Scientist: The target is an EthD family reductase from a Chloroflexota bacterium: MVKLTVLYDQPADPAAFEKYYLETHIPEHGQQIPNVIKLEANKAVGDNPPFYRSADLYFENMASFQAALAHPIGQAAVADLDNFAKDRYKILITEMQPIKSLATVKA

The starting binder is a nanobody: QLQLVESGGGLVQAGGSMRLSCAASGFGYPLYMGWHRQAPGKQRELVAKIAGDSTEYDDSVKGRFTISRDNTKNTVYLQMNSLKVEDTAVYYCAAVVLTFNGPKEYWGQGTQVTVSS

Backbone model:
Amino acid sequence: MVKLTVLYDQPADPAAFEKYYLETHIPEHGQQIPNVIKLEANKAVGDNPPFYRSADLYFENMASFQAALAHPIGQAAVADLDNFAKDRYKILITEMQPIKSLATVKA
Amino acid sequence: QLQLVESGGGLVQAGGSMRLSCAASGFGYPLYMGWHRQAPGKQRELVAKIAGDSTEYDDSVKGRFTISRDNTKNTVYLQMNSLKVEDTAVYYCAAVVLTFNGPKEYWGQGTQVTVSS
Repeated sequence: MVKLTVLYDQPADPAAFEKYYLETHIPEHGQQIPNVIKLEANKAVGDNPPFYRSADLYFENMASFQAALAHPIGQAAVADLDNFAKDRYKILITEMQPIKSLATVKA
Repeated sequence: QLQLVESGGGLVQAGGSMRLSCAASGFGYPLYMGWHRQAPGKQRELVAKIAGDSTEYDDSVKGRFTISRDNTKNTVYLQMNSLKVEDTAVYYCAAVVLTFNGPKEYWGQGTQVTVSS
């Protein structure tokens, strides 16, 4: 499994960021990207977090991720980052290292 | 670091054929790869682009040039058939790849293609 993570720095105008992100970027771009198994739109908690928000997009494998990047919809989604977060984001691409599940403790 | 290295350029007679290769080395997740050319005194222009299974060509080369990709070698090819004197240019391989800081454009050093009449 491959994961694309977008880390958003503190926006200059948080209200404008939230409006565009939730009303435009996610519905018109993020939700339309092909091959995405799961999309998470996360908000940092606590005081003065190192990042404002993150997004996690999950893909079955490297091939399905690369196909999404090559697709016009995927390319438009990446380009749209500059419409609300120009110079205020980082991208991390990771491959999942399988870890055997830990013991579950019932309450 | 991503590097793009072109090969296959040279001198060819009009009506002839030539194949350019672009080998990518380093890590990266390409949004697309392609070929551009620059004739003397002209601006650099797109010739052909490939993204996944999708290809795009400038009208001046449609039907004569074919872009293809070998996913196992991370190599892009430009097959140029029915070459004309006006195809004479420096041909550049380009890639737009997704980096930690977003999309970034990389260029090769270029390879000269000269078509003689």

Numbering each chain sequentially, where do they meet?

Colleague: Binder loops CDR1 and CDR2 mainly face a helical stretch of the target that includes Met62, Phe65, Leu69 and Ala70. CDR3 reaches a target strand at Lys90 and Ile91. All structures and binding outcomes here are computed, not measured.

Scientist: Binder Leu31 touches target Leu69 and Gln75, while Gly102 grazes Tyr89 and Ile91. What do Leu31 to Lys and Gly102 to Arg mean for engagement?

Colleague: Predicted engagement is far weaker, and the variant cannot be placed reliably. Two positive charges may suit this largely nonpolar surface poorly.

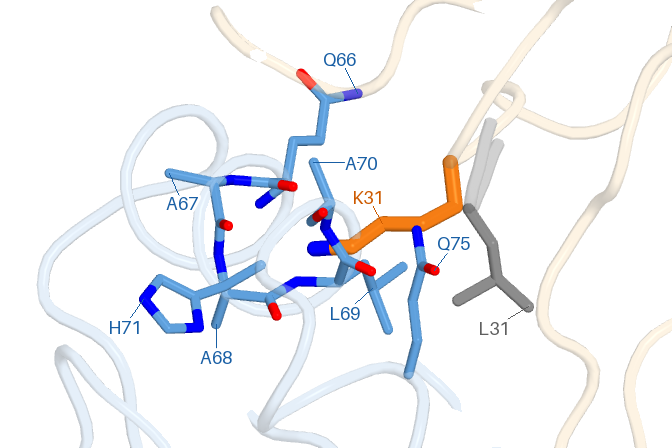
Leu31 to Lys, overlaid on the earlier pose near target Leu69 and Gln75, with the old side chain gray, the new orange and the target blue. Only one of the repeated predictions is pictured each time, with dashes for its possible hydrogen bonds; some don't hold up in repeat predictions, and the text doesn't count them.

Scientist: Tyr29 contacts target Met62, Phe65 and Ile93, and Leu98 contacts Leu69 and Ile91. Should Tyr29 to Ile and Leu98 to Trp go into affinity maturation?

Colleague: No; they are predicted to undermine binding severely. No trustworthy pose emerges, so contacts cannot explain why.

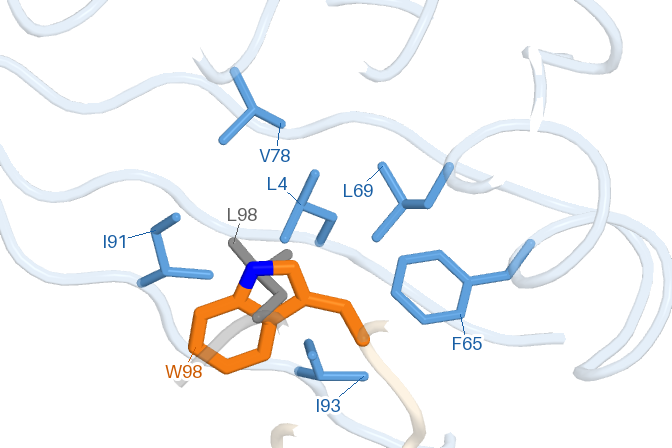
Leu98 to Trp, near target Leu69 and Ile91.

Scientist: Tyr32 grazes target Gln75, Ser54 has no steady partner, and Asn101 hydrogen-bonds to target Lys90. Will Tyr32 to Phe, Ser54 to Tyr and Asn101 to Leu let the binder engage more strongly?

Colleague: Yes, more strongly in the model, making this the baseline. Phe32 meets target Ala70 and Gln75, Tyr54 covers Ala67, Ala70 and His71, and Leu101 rests against Lys90. The binder shifts, gaining hydrogen bonds to target Gln66 and Ala70 while losing one to Gln75. Broader helix coverage may help, though no mutation is isolated.

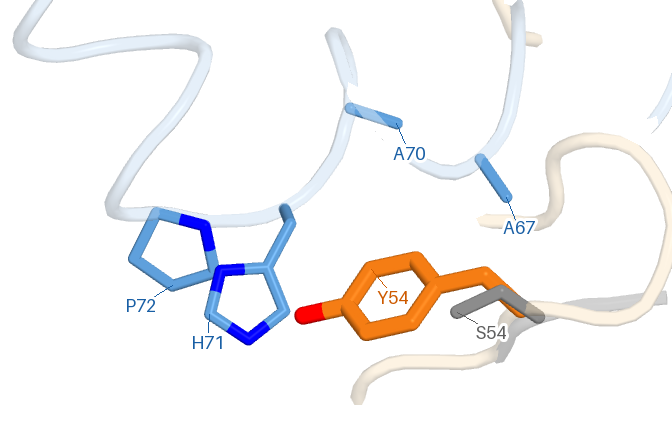
Ser54 to Tyr, near target Ala67, Ala70 and His71.

Scientist: Tyr29 now touches target Met62, Val96 has no steady contact, and Phe100 meets target Lys90 and Ile91. Predict the consequence of Tyr29 to Phe, Val96 to Ala and Phe100 to Tyr.

Colleague: Probably no change in modelled engagement, so the baseline stays. In a shifted pose, Phe29 adds target Phe65 and Ile93, but Tyr100 loses Lys90 and the bond to Gln66 disappears. Gains and losses may cancel.

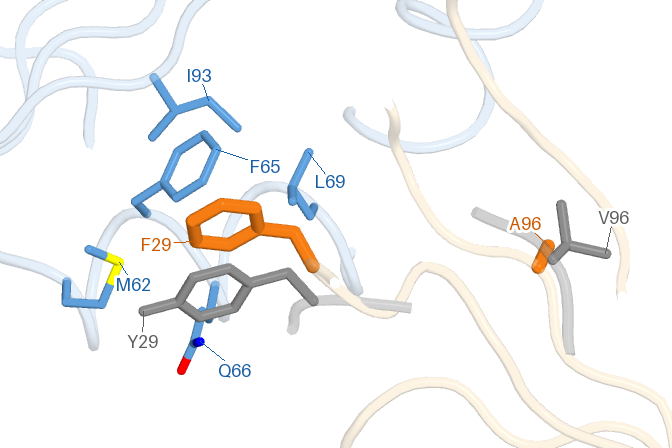
Tyr29 to Phe and Val96 to Ala, with target Met62, Phe65 and Ile93.

Scientist: Phe32 lies against target Ala70 and Gln75, and Leu98 against Ile91 and Ile93. Should Phe32 to Thr and Leu98 to Phe go forward?

Colleague: No; predicted binding weakens. Phe98 reaches additional hydrophobic target residues, including Leu4 and Phe65, but Thr32 only brushes Ala70. Losing the ring at 32 may outweigh that extra packing.

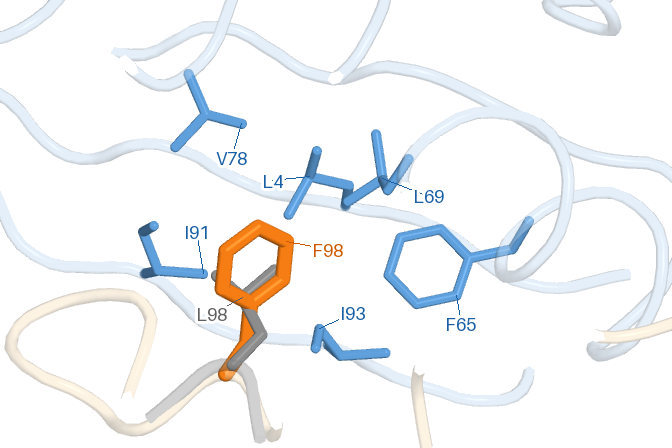
Leu98 to Phe, near target Leu4, Phe65 and Ile91.

Scientist: Leu31 touches target Phe65 and Leu69, and Lys49 hydrogen-bonds to the Ala70 backbone. Will Leu31 to Phe and Lys49 to His strengthen engagement?

Colleague: No, it is expected to weaken. Phe31 keeps only target Leu69, and the bonds to Ala70 and Gln66 vanish. Histidine may be too short to replace lysine.

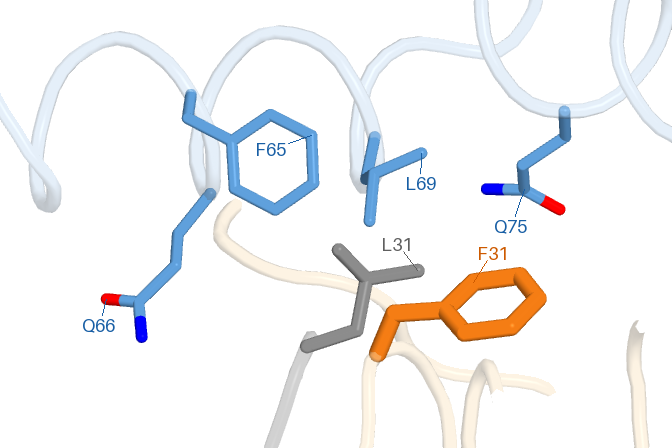
Leu31 to Phe, near target Phe65 and Leu69.

Scientist: Lys49 makes that same bond, and Ala51 sits against target Gln66. What follows from Lys49 to Leu and Ala51 to Met?

Colleague: Much weaker predicted engagement. Leucine's side chain cannot donate the hydrogen bond, and Met51 moves to target Ala70. Binder Pro30 and Leu31 lose target Gln66 and Phe65, suggesting that CDR1 is unseated.

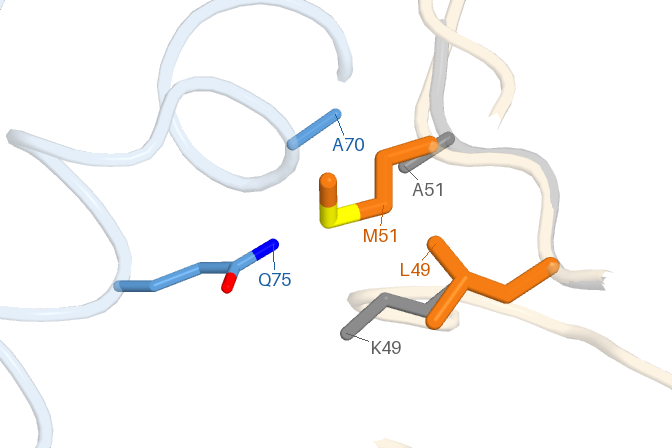
Ala51 to Met and Lys49 to Leu, near target Ala70 and Gln75.

Scientist: Tyr29 touches target Met62, while Glu56 skims Ala70 and Pro72. Do Tyr29 to Phe and Glu56 to Ile belong in affinity maturation?

Colleague: No; computed binding falls sharply. Phe29 adds target Gln66, but Ile56 finds no steady partner, Lys49 loses its bond to target Ala70, and Phe32 leaves Gln75. Perhaps the glutamate helps position that lysine.

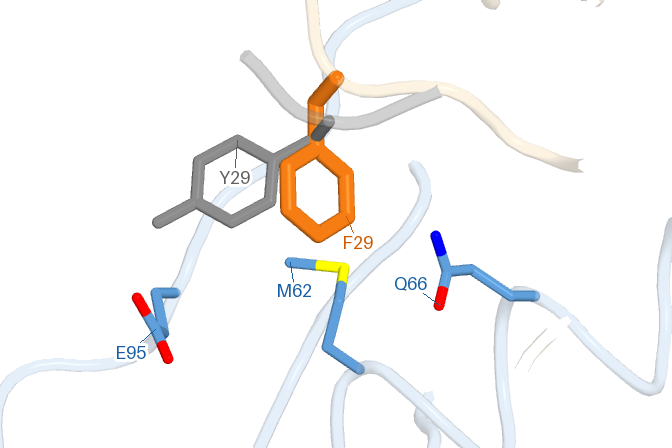
Tyr29 to Phe, near target Met62, Gln66 and Glu95.

Scientist: Pro30 bonds through its backbone to target Gln66, and Val96 lacks steady contact. Will Pro30 to Ile and Val96 to Ala make the binder hold more strongly?

Colleague: Yes, by prediction, and both join the baseline. Ile30 keeps the bond, Ala96 stays off the target, and Tyr29 trades target Met62 for Ile93. The contacts hardly explain the gain; replacing proline might let the loop settle differently.

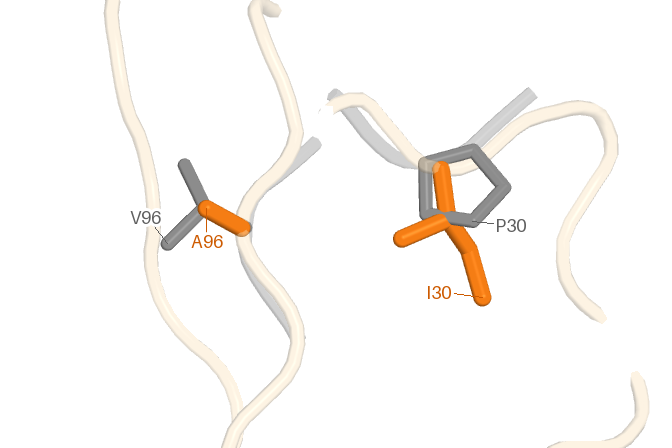
Pro30 to Ile and Val96 to Ala, with no target residue close enough to draw.

Scientist: Leu31 contacts target Phe65, Gln66 and Leu69, and Tyr54 covers Ala67, Ala70 and His71. Predict the effect of Leu31 to Val and Tyr54 to Phe.

Colleague: Expect far weaker engagement. Val31 retains only target Leu69, and Phe54 exchanges Ala67 for Pro72. Valine may lack the reach, though losing the tyrosine hydroxyl could also matter.

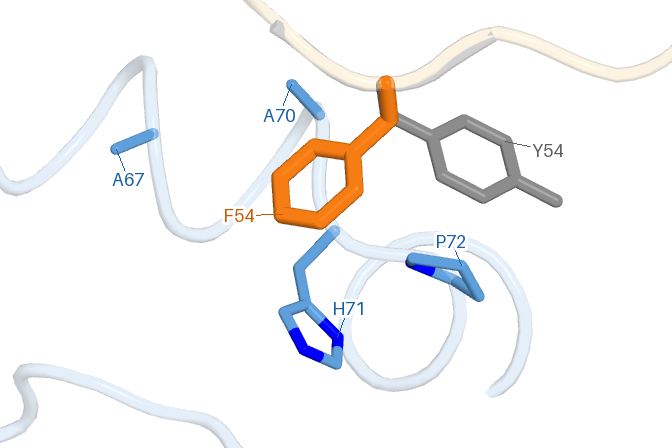
Tyr54 to Phe, near target Ala67, His71 and Pro72.

Scientist: Ile30 bonds to target Gln66, and Gly52 grazes Ala63 and Gln66. Should Ile30 to Thr and Gly52 to His be kept?

Colleague: No; modelled binding suffers badly. His52 reaches target Ala67, but the hydrogen bonds to Gln66 and Ala70 are lost. A side chain at 52 may crowd the helix.

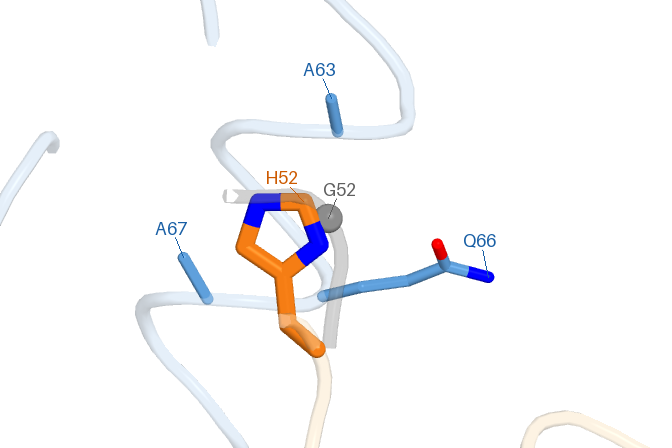
Gly52 to His, near target Ala63, Gln66 and Ala67.

Scientist: Tyr29 touches target Ile93, and Glu105 has no steady partner. Will Tyr29 to Phe and Glu105 to Thr tighten engagement?

Colleague: Yes, predicted engagement is stronger, and this becomes the baseline. Phe29 contacts target Met62, Phe65, Gln66 and Ile93, while Thr105 stays clear. A less polar ring may suit this patch, but the same mutation also appears in a neutral variant and a much poorer one, so context or the lost charge may matter.

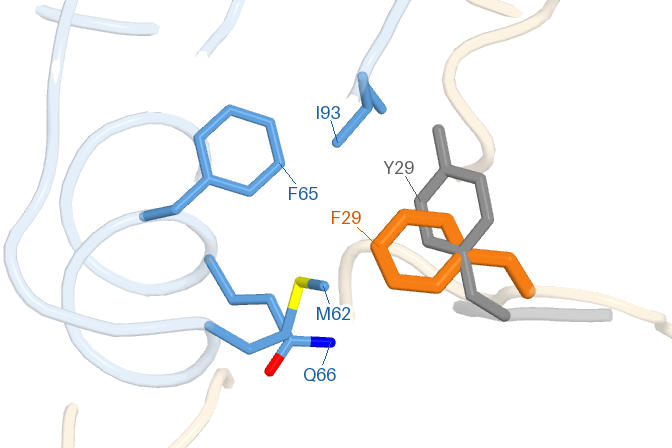
Tyr29 to Phe, near target Met62, Phe65, Gln66 and Ile93.

Scientist: Tyr54 still covers target Ala67, Ala70 and His71, and Thr99 brushes Ile91. What do you expect from Tyr54 to Thr and Thr99 to Val?

Colleague: Much weaker computed engagement. Val99 still brushes target Ile91, but Thr54 makes no lasting contact. Threonine is probably too small to span the surface that the ring covers.

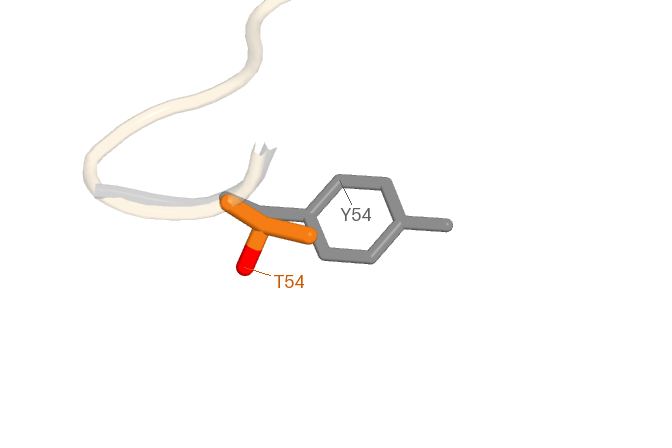
Tyr54 to Thr, with no target residue close enough to draw.

Scientist: Phe29 occupies the target's Met62 patch, Ala51 touches Gln66, and Phe100 meets Lys90 and Ile91. Should Phe29 to Tyr, Ala51 to Thr and Phe100 to Tyr advance?

Colleague: No; they are predicted to weaken binding greatly. Tyr100 preserves its contacts, but Tyr29 loses target Gln66 and Thr51 moves to Ala70 and Gln75. Binder Ile30 and Leu31 also release Gln66, possibly because of extra bulk at 51.

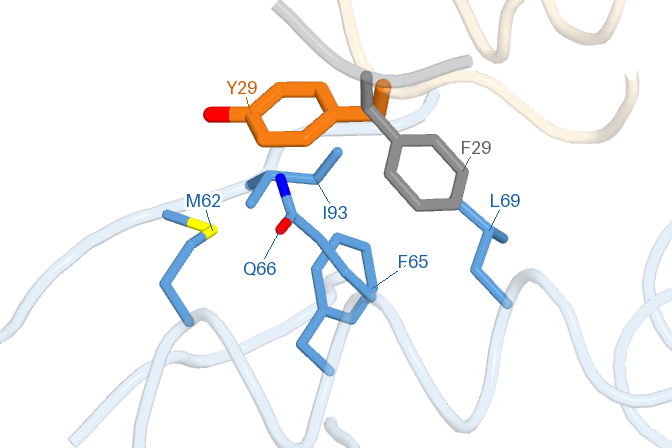
Phe29 to Tyr, near target Met62, Phe65 and Ile93.

Scientist: Gly52 skims target Ala63 and Gln66, beside Tyr54 on Ala67, Ala70 and His71. Will Gly52 to Tyr and Tyr54 to Ile give stronger engagement?

Colleague: No, far weaker in the model. Tyr52 meets target Gln66 and Ala67, but Ile54 keeps only Ala70, and Ile30 loses its bond. A ring at 52 apparently cannot replace one at 54.

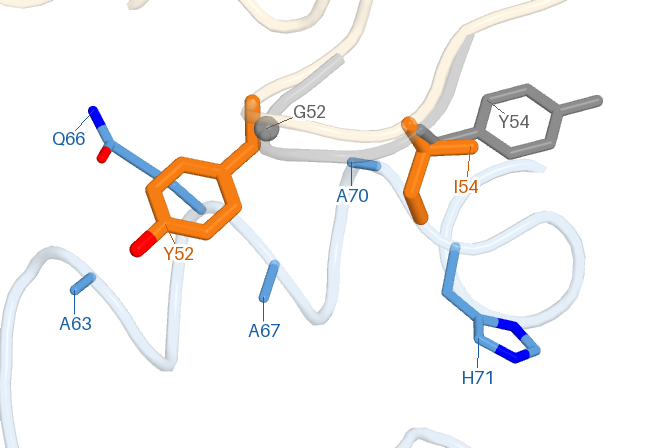
Tyr54 to Ile and Gly52 to Tyr, near target Gln66, Ala67 and Ala70.

Scientist: Phe32 rests on target Ala70 and Gln75, and Ala51 on Gln66. Predict the consequence of Phe32 to Gln and Ala51 to Phe.

Colleague: A large drop in engagement is expected. Gln32 only grazes target Gln75, while Phe51 lands on Pro72 and Gln75. Binder Ile30 and Leu31 lose target Gln66, again suggesting displacement along the helix.

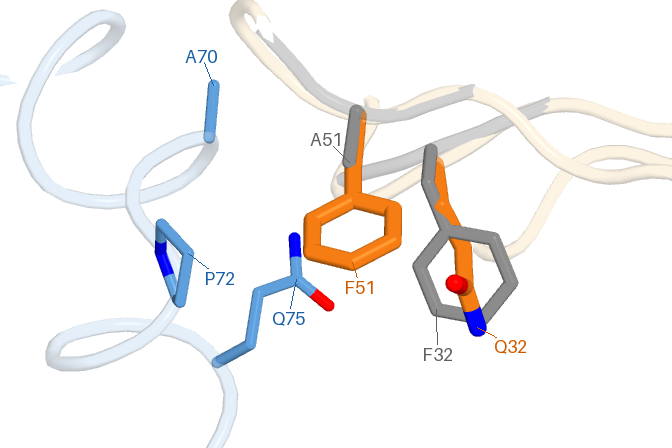
Ala51 to Phe and Phe32 to Gln, near target Ala70, Pro72 and Gln75.

Scientist: With Ala51 on target Gln66 and Phe100 on Lys90 and Ile91, are Ala51 to Ile and Phe100 to Tyr worth including?

Colleague: No; predicted binding is much poorer. The binder shifts, placing Ile51 on target Ala70 and Gln75. Tyr100 keeps its backbone bond to target Ile91 but loses Lys90. Isoleucine may not fit alanine's space.

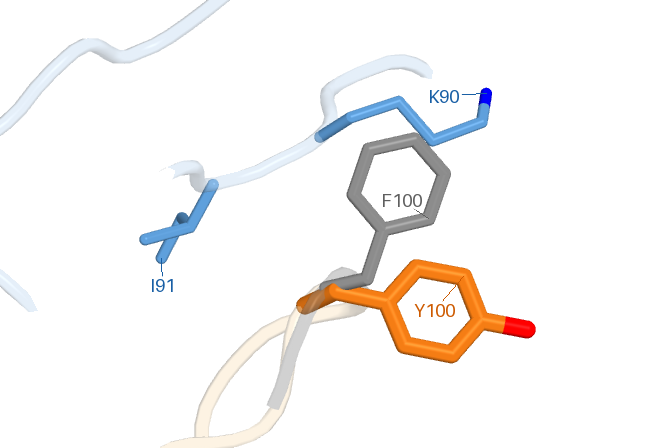
Phe100 to Tyr, near target Lys90 and Ile91.

Scientist: Ala51 touches target Gln66, and Gly52 lightly meets Ala63 and Gln66. Will Ala51 to His and Gly52 to Ile make the binder engage more strongly?

Colleague: No, far less strongly by prediction. His51 bonds to the target's Gln66 backbone and adds Ala67 and Ala70, but Ile52 has no steady partner. Binder Ile30 and Leu31 lose Gln66, so the new contacts seem to come at CDR1's expense.

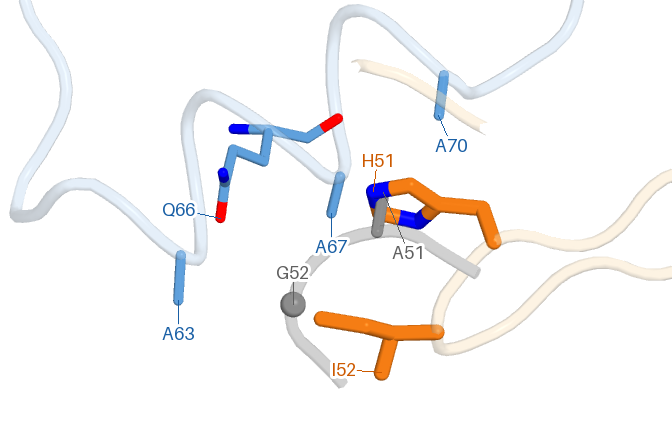
Ala51 to His and Gly52 to Ile, near target Gln66, Ala67 and Ala70.

Scientist: Phe29 fills the target's Met62 patch, Gly52 skims Ala63 and Gln66, and Pro103 touches Val78. What follows from Phe29 to Gln, Gly52 to Met and Pro103 to Tyr?

Colleague: Far weaker modelled engagement. Met52 contacts target Ala63 and Gln66, and Tyr103 bonds to the Leu69 backbone, but Gln29 retains only Met62. Lost aromatic packing or crowding at 52 may outweigh the gains.

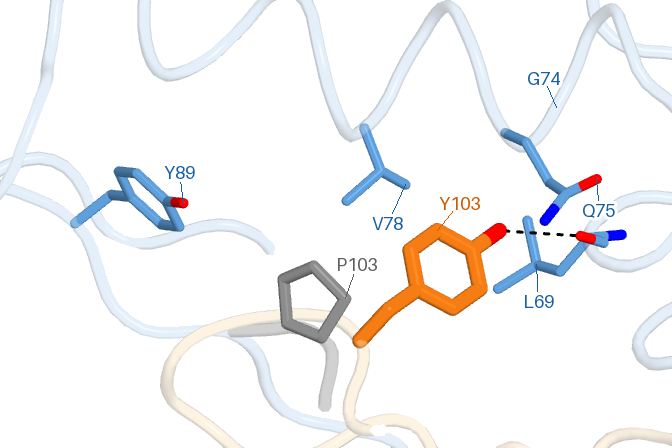
Pro103 to Tyr, near target Leu69, Gln75 and Val78.

Scientist: Which design is best overall?

Colleague: The baseline carrying Tyr29 to Phe, Pro30 to Ile, Tyr32 to Phe, Ser54 to Tyr, Val96 to Ala, Asn101 to Leu and Glu105 to Thr. Its interface is confidently modelled, and its predicted binding is far better than the starting design's: QLQLVESGGGLVQAGGSMRLSCAASGFGFILFMGWHRQAPGKQRELVAKIAGDYTEYDDSVKGRFTISRDNTKNTVYLQMNSLKVEDTAVYYCAAAVLTFLGPKTYWGQGTQVTVSS

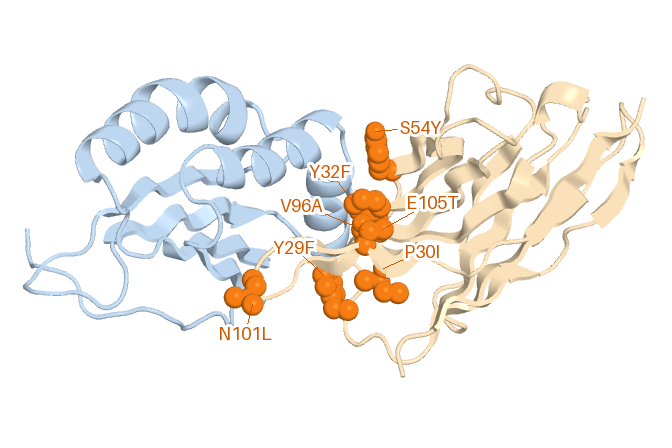
The final complex, with the target pale blue, the binder pale orange and mutated side chains as orange spheres.

Scientist: What does this target want from a binder?

Colleague: The predictions favor nonpolar packing along the target's helical face, secured by hydrogen bonds involving the backbone. In CDR1, that means Phe29 against target Met62, Phe65 and Ile93, leucine at 31 against Phe65 and Leu69, and a ring at 32 against Ala70 and Gln75, with the backbone of 30 and 31 bonded to Gln66. In CDR2, they favor Lys49 reaching the target's Ala70 backbone, Tyr54 covering Ala67, Ala70 and His71, and Glu56 beside Pro72. CDR3 holds the target strand, with Leu98 on Ile91 and Ile93, Phe100 and Leu101 on Lys90, and Phe100 paired backbone to backbone with Ile91.

They disfavor enlarging binder Ala51 or Gly52, removing the rings at 29, 32 or 54, and replacing Leu31 or Lys49. Because the mutations come in groups, these preferences are inferences, but added contacts repeatedly fail to improve predicted binding when CDR1 loses its hold on target Phe65 and Gln66.